Engineer: The target is the bacterial CRISPR-associated protein Csx3: MQNKIEIDLSNIFKTISCTNAKLSDLDQYIDMVLEQAGEGNEITLTGAAPIWLYLKIAHALHGKAKRLLYSAPGQGISDFEVFNHDPN

The starting nanobody is: QVQLAETGGGLVQPGGARTLSCAASESITSFYSIGWYRQAPGKPRELVAEIDYDGGLTYGDSLKGRFTISRDNAANTVNLQMNNLAPEDTALYYCNALVLENDMYYAYWGQGTQVTVSS

Modelled complex:
């Protein structure tokens, strides 16, 4: 059984960088996300964050998460799957 | 530049209640989100509660059921009702706003208001 974990990227960059997301802090964002995500879990990414941060974080999770989803609450879009290493 | 001012902190006995208020210098209906974070000494800052632009609510995992966030658009404030306070709720409470401008997200913080829960 895998855990279901939601990670809000706005909380990630707000706690590390204070004002706005910075490429110079990317390694810290990745470290924080990977620690929260663990291994082999279902991860949902959400939050008000720049596209480049989503792309970098999704890439970093590809070898760690079993399944990755994106959630955009308040935008009228259902959660959708970014990748699934367990297609059944 | 958004300015945020917190009020309502102070000393509270265990089991007590307190309401924090955050006044904003611009209309809070124009923010992407507004809410509360807290930081106890030696700990990272953590989300307490926030309201997004369409009214969606998010609460920190350890705070479920005891804290309620609300906004008053006429007063241009966001309020945090805290009930059944315990010593672990002792922290500096920060108002936070997130603003989307020109495809960039900017966070603004107040100076914080101290809540101390003591026996």
């Amino acid at each position: 059984m895998q855990n279901k974990i939601e990670i809000d990227l706005s909380n990630i960059f707000k706690t590390i960088s204070c004002t706005n997301a910075k490429l110079s802090d990317l390694d810290q964002y990745i470290d924080m996300v990977l620690e929260q995500a663990g291994e082999g879990n279902e991860i949902t990414l959400t939050g008000a964050a720049p596209i480049w941060l989503y792309l970098k974080i999704a890439h970093a999770l590809h070898g760690k998460a079993k399944r990755l989803l994106y959630s955009a609450p308040g935008q009228g879009i259902s959660d959708f799957e970014v990748f699934n290493h367990d297609p059944n | 530049q958004v300015q945020l001012a917190e009020t309502g902190g102070g000393l509270v006995q265990p089991g007590g209640a307190r309401t924090l208020s955050c006044a904003a210098s611009e209309s809070i209906t124009s923010f992407y989100s507004i809410g509360w974070y807290r930081q106890a000494p030696g700990k990272p800052r953590e989300l307490v509660a926030e309201i997004d632009y369409d009214g969606g609510l998010t609460y920190g995992d350890s705070l479920k059921g005891r804290f309620t966030i609300s906004r008053d658009n006429a007063a241009n404030t966001v309020n945090l009702q805290m009930n059944n306070l315990a010593p672990e709720d002792t922290a500096l409470y920060y108002c936070n706003a997130l603003v989307l401008e020109n495809d960039m997200y900017y966070a603004y913080w107040g100076q914080g208001t101290q809540v101390t829960v003591s026996s």

Analyst: All structures and binding effects here are computed, not measured.

Engineer: Suppose I introduce Y106I. What happens to binding?

Analyst: Predicted binding increases. The binder's Tyr106, in CDR3 by sequential numbering, only grazes target Thr19 and Asn20, whereas isoleucine rests against Asn20. The compact, branched side chain may fit this loop better than a ring. This mutant becomes the baseline.

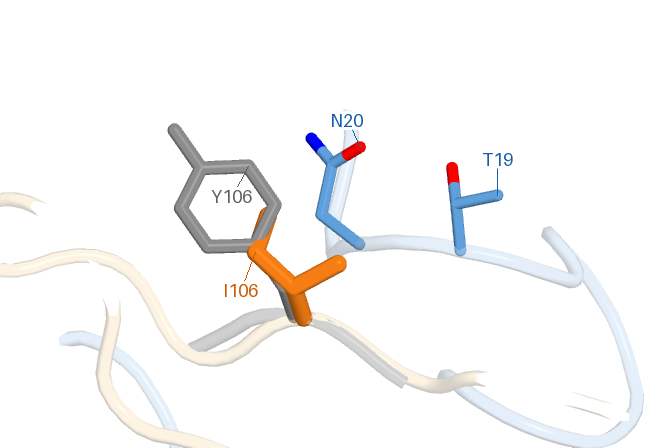
Y106I beside target Thr19 and Asn20, with the old side chain gray, the new one orange and target residues blue. These views use one predicted model apiece and draw its polar contacts as dashes; the discussion ignores those that don't recur across predictions.

Engineer: Explain what S33H with Y105W does to binding.

Analyst: The pair leaves predicted binding about unchanged, so the baseline stays. In CDR1, His33 trades serine's faint contact with target Lys14 for one with Ser10. In CDR3, Trp105 covers target Ala48 and Ala49 as tyrosine does, suggesting that either ring suits these small hydrophobic residues.

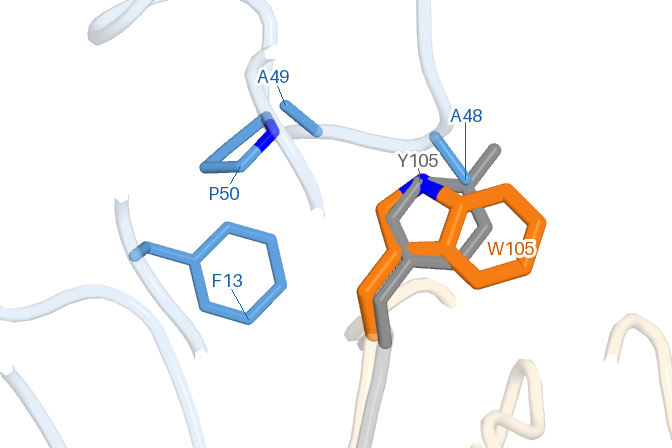
Y105W with target Phe13, Ala48, Ala49 and Pro50.

Engineer: Predict the direction in which I106S shifts affinity.

Analyst: Downward; predicted affinity drops sharply. Ile106 lies against target Asn20, but with serine the nanobody has no reliable placement. Serine is small and polar, so I infer that this position needs the bulk or nonpolar surface that isoleucine and tyrosine both offer.

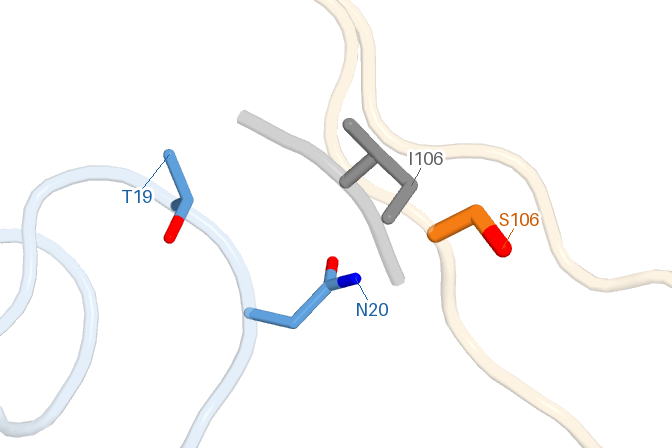
I106S near target Thr19 and Asn20.

Engineer: What happens if I introduce Y53A, Y105F and A107L?

Analyst: Predicted binding decreases greatly. In the baseline, CDR2's Tyr53 brushes target Gly74, and Tyr105 covers the alanine pair. CDR3's Ala107 nestles against target Lys14 and Thr19, sharing a backbone-to-backbone hydrogen bond with the latter. Leucine might crowd that pairing, but the mutant's bound structure is uncertain and no change is isolated.

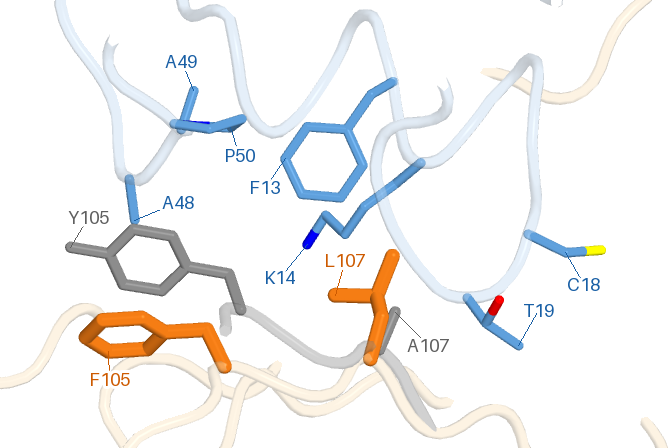
Y105F and A107L overlaid on the baseline pose, near target Lys14, Thr19, Ala48 and Ala49.

Engineer: What do N96Y and L98V do to binding?

Analyst: They severely impair modelled binding, leaving no dependable complex. In the baseline's CDR3, Asn96 presses against target Lys14 and hydrogen-bonds to it, while Leu98 skims Ser10, Phe13, Lys14 and Ala48. A tyrosine ring may be too large to preserve that bond, though the shorter valine could also contribute.

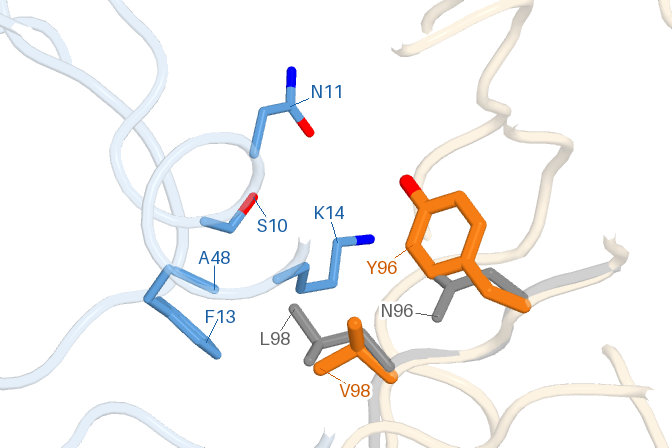
N96Y and L98V overlaid on the baseline pose, near target Ser10, Phe13 and Lys14.

Engineer: Which way do N96G and Y105V shift affinity?

Analyst: Downward; computed affinity falls steeply, and the binding arrangement is unclear. Glycine lacks the amide that bonds to target Lys14, and valine offers less surface than tyrosine to target Ala48 and Ala49. Either loss could be responsible.

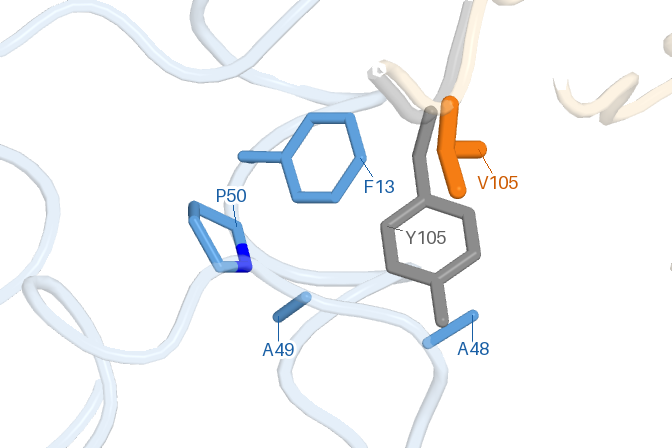
Y105V overlaid on the baseline pose, by target Phe13, Ala48, Ala49 and Pro50.

Engineer: Say I introduce E101G. What happens?

Analyst: Predicted binding decreases. Neither glutamate nor glycine at this CDR3 position holds a lasting target contact, yet the binder's Ile106 loses its packing against target Asn20. Glycine's flexibility may loosen the loop and disturb the interface indirectly. The baseline keeps Glu101.

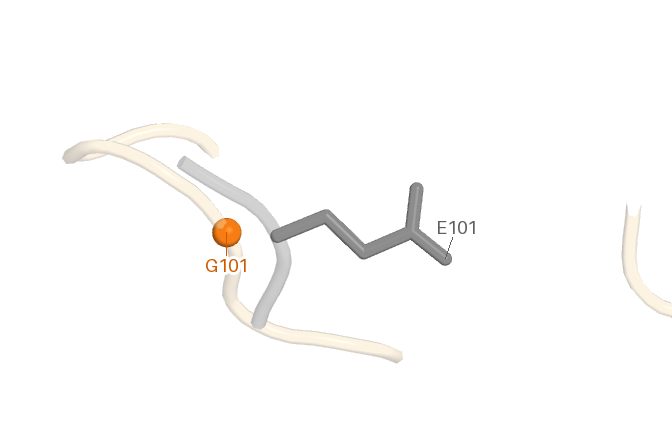
E101G, with no target residue near enough to draw.

Engineer: Explain the effect of N96R with I106L.

Analyst: They strongly impair predicted binding, and no clear complex emerges. Arginine puts a long, positive side chain where Asn96 bonds to the target's positive Lys14, plausibly causing repulsion and crowding. Leucine branches differently from isoleucine and might also alter the fit against target Asn20.

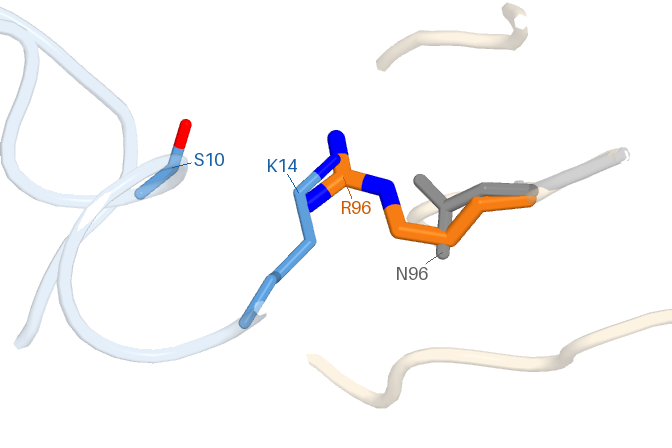
N96R overlaid on the baseline pose, beside target Ser10 and Lys14.

Engineer: Predict how D52K, Y53F and L100Y shift affinity.

Analyst: Upward; affinity is expected to rise. In CDR2, Asp52 has no stable target contact, whereas Lys52 forms a salt bridge with target Asp8. Phe53 lightly meets target Pro73 as well as Gly74, and CDR3's position 100 makes no consistent contact before or after. Elsewhere, the binder's Leu98 settles against target Phe13 and Lys14, while Ile106 loses its packing on Asn20.

The new charge pair is an appealing explanation, but the changes share the credit. All three enter the baseline.

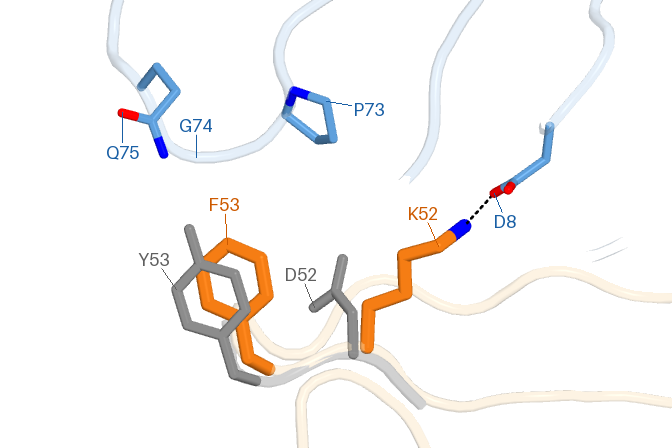
Y53F and D52K with target Asp8, Pro73, Gly74 and Gln75.

Engineer: What happens to binding if I introduce M104D?

Analyst: Predicted binding stays roughly put. In CDR3, methionine's packing against target Asn20 gives way to a hydrogen bond from aspartate. The binder's Ile106 regains Asn20, but Leu98 loses its packing against target Lys14. These trades may cancel, and the baseline keeps Met104.

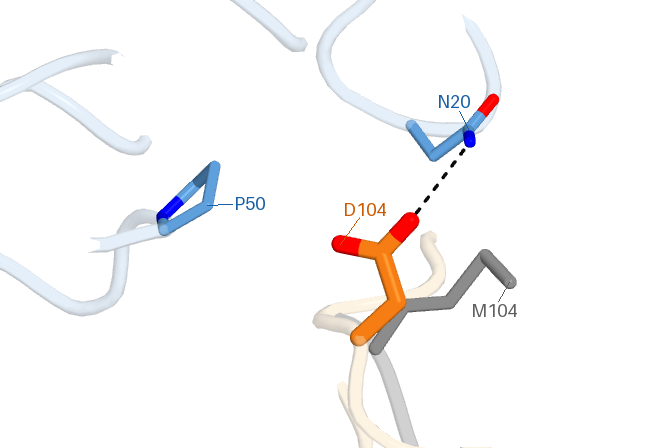
M104D near target Asn20 and Pro50.

Engineer: Explain what Y32S and Y105T do.

Analyst: They greatly impair computed binding, with no trustworthy placement. The baseline's Tyr32, in CDR1, and Tyr105 both lie against target Ala48, with Tyr105 also covering Ala49. Swapping both rings for small polar groups probably leaves that hydrophobic patch poorly covered.

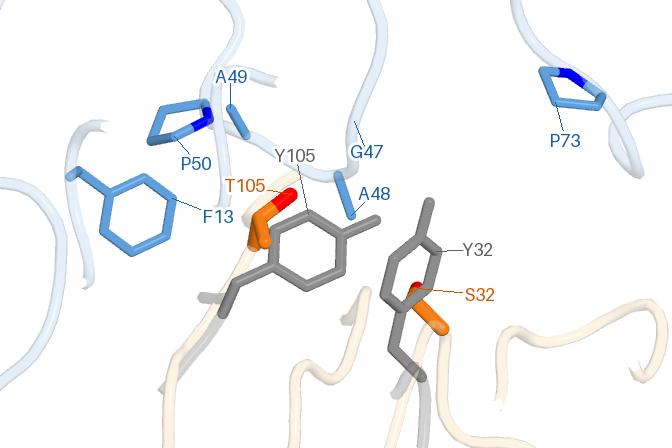
Y105T and Y32S around target Phe13, Ala48, Ala49 and Pro50.

Engineer: In which direction do L98E, Y105F and A107K move affinity?

Analyst: Downward; predicted affinity drops a long way, and the complex is unresolved. Glutamate brings charge to where Leu98 meets target Phe13 and Lys14. Lysine replaces little Ala107 beside that same positive Lys14, and Phe105 lacks the hydroxyl of the ring covering the alanines. Buried charge or crowding could explain the result, though the individual effects are unknown.

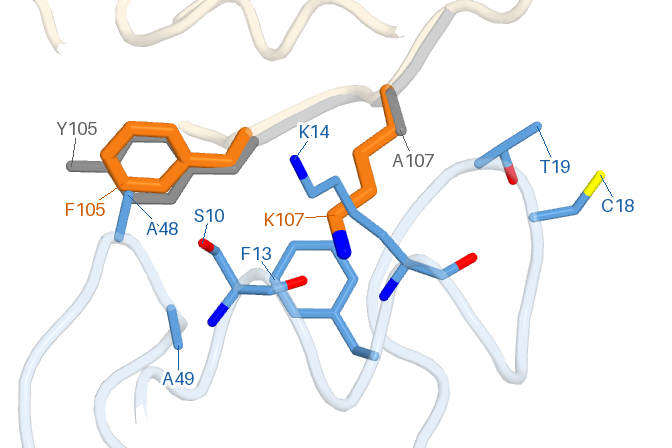
A107K and Y105F overlaid on the baseline pose, near target Lys14, Thr19, Ala48 and Ala49.

Engineer: Suppose I introduce L57E, T58S and M104E. What happens?

Analyst: Modelled binding stays about level, and the baseline stands. CDR2 positions 57 and 58 have no persistent target contact in either form. Glu104 keeps methionine's packing against target Asn20 and adds a hydrogen bond, so an extra bond need not bring a net gain.

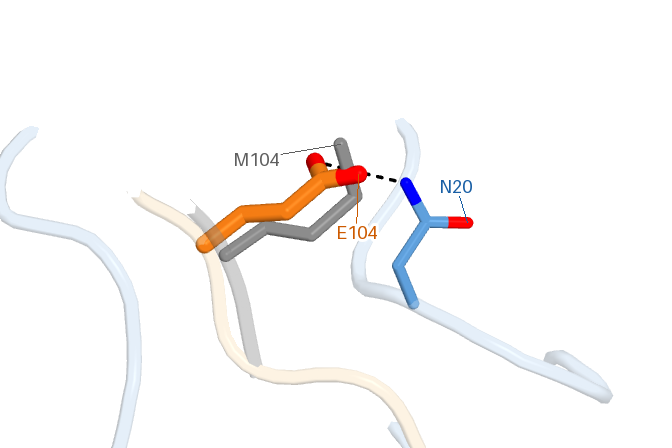
M104E beside target Asn20.

Engineer: What does T29F with M104D do to binding?

Analyst: The pair enhances predicted binding and joins the baseline. Asp104 again replaces packing with a hydrogen bond to target Asn20, as Ile106 regains Asn20 and Leu98 loses target Lys14. This time the binder's Tyr105 also reaches target Pro50.

Since M104D alone is about neutral, T29F appears to make the difference, at least alongside Asp104. Neither threonine nor phenylalanine at this CDR1 position steadily touches the target, so the effect is presumably indirect.

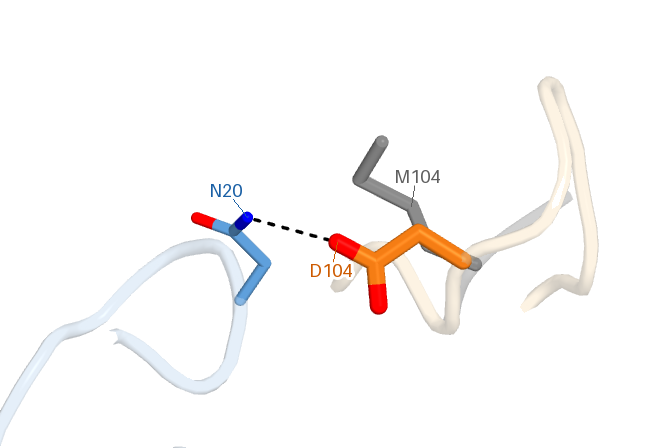
M104D next to target Asn20.

Engineer: Predict the shift in affinity from L98F, D104T and Y105F.

Analyst: Downward; computed affinity falls heavily, with no convincing bound arrangement. Phe98 adds bulk where leucine meets target Phe13, Thr104 replaces the carboxylate bonded to target Asn20, and Phe105 removes a hydroxyl from the ring over target Ala48 to Pro50. Every mutant containing Y105F fares badly, but each carries other changes, so the hydroxyl's role remains unproven.

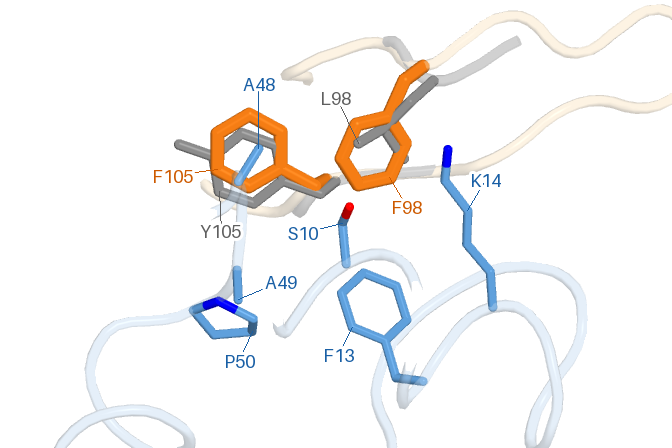
Y105F and L98F with target Phe13, Lys14 and Ala48 to Pro50.

Engineer: What happens if I introduce N96G, L98P and Y105Q?

Analyst: Predicted binding decreases drastically, and the nanobody cannot be placed with confidence. The changes remove the amide bonded to target Lys14, the leucine against Phe13 and the ring over Ala48 to Pro50. Proline may also distort the CDR3 backbone.

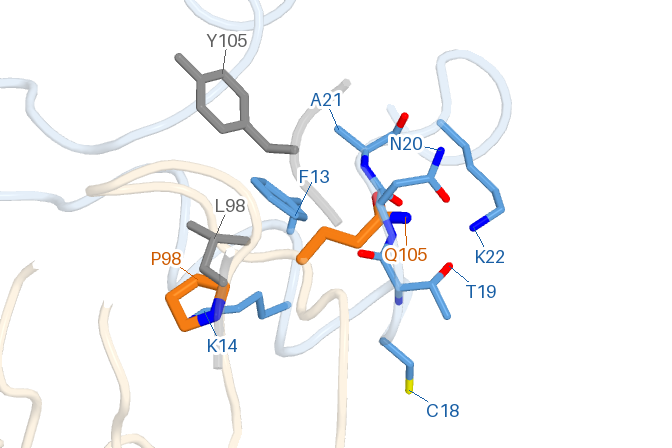
Y105Q and L98P overlaid on the baseline pose, with target Phe13, Lys14 and Cys18 to Lys22.

Engineer: Which design is best overall?

Analyst: The one carrying T29F, D52K, Y53F, L100Y, M104D and Y106I. It is predicted to bind far better than the starting nanobody, with moderate confidence in its interface.

Its sequence is: QVQLAETGGGLVQPGGARTLSCAASESIFSFYSIGWYRQAPGKPRELVAEIKFDGGLTYGDSLKGRFTISRDNAANTVNLQMNNLAPEDTALYYCNALVYENDDYIAYWGQGTQVTVSS

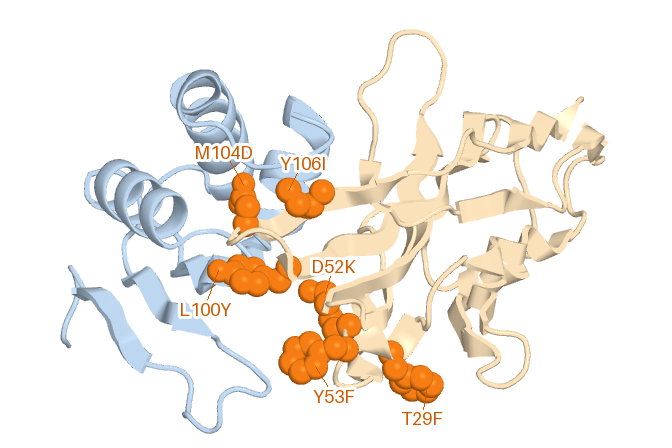
The final complex, with the target pale blue, the binder pale orange and side chains that differ from the start as orange spheres.

Engineer: What does this target want from a binder?

Analyst: The predictions favor surrounding the target's helical Lys14 with a salt bridge from binder Glu50, a hydrogen bond from Asn96, and packing from Tyr37, Ala107 and Trp109. Tyr37 and Glu50 also hydrogen-bond to target Asn11, while Ala107 and Trp109 bond to the target backbone at Thr19 and Cys18, respectively.

Around that core, they favor aromatic rings at binder positions 32 and 105 over the target's Ala48 loop, leucine at 98 against Phe13, and isoleucine at 106 against Asn20. Lysine at 52 complements target Asp8, although its benefit is seen only in combination. Position 104 accepts methionine or an acidic side chain.

They disfavor serine at 106 and glycine at 101, along with combinations that replace Asn96 or Leu98, enlarge Ala107, or strip the rings from positions 32 and 105.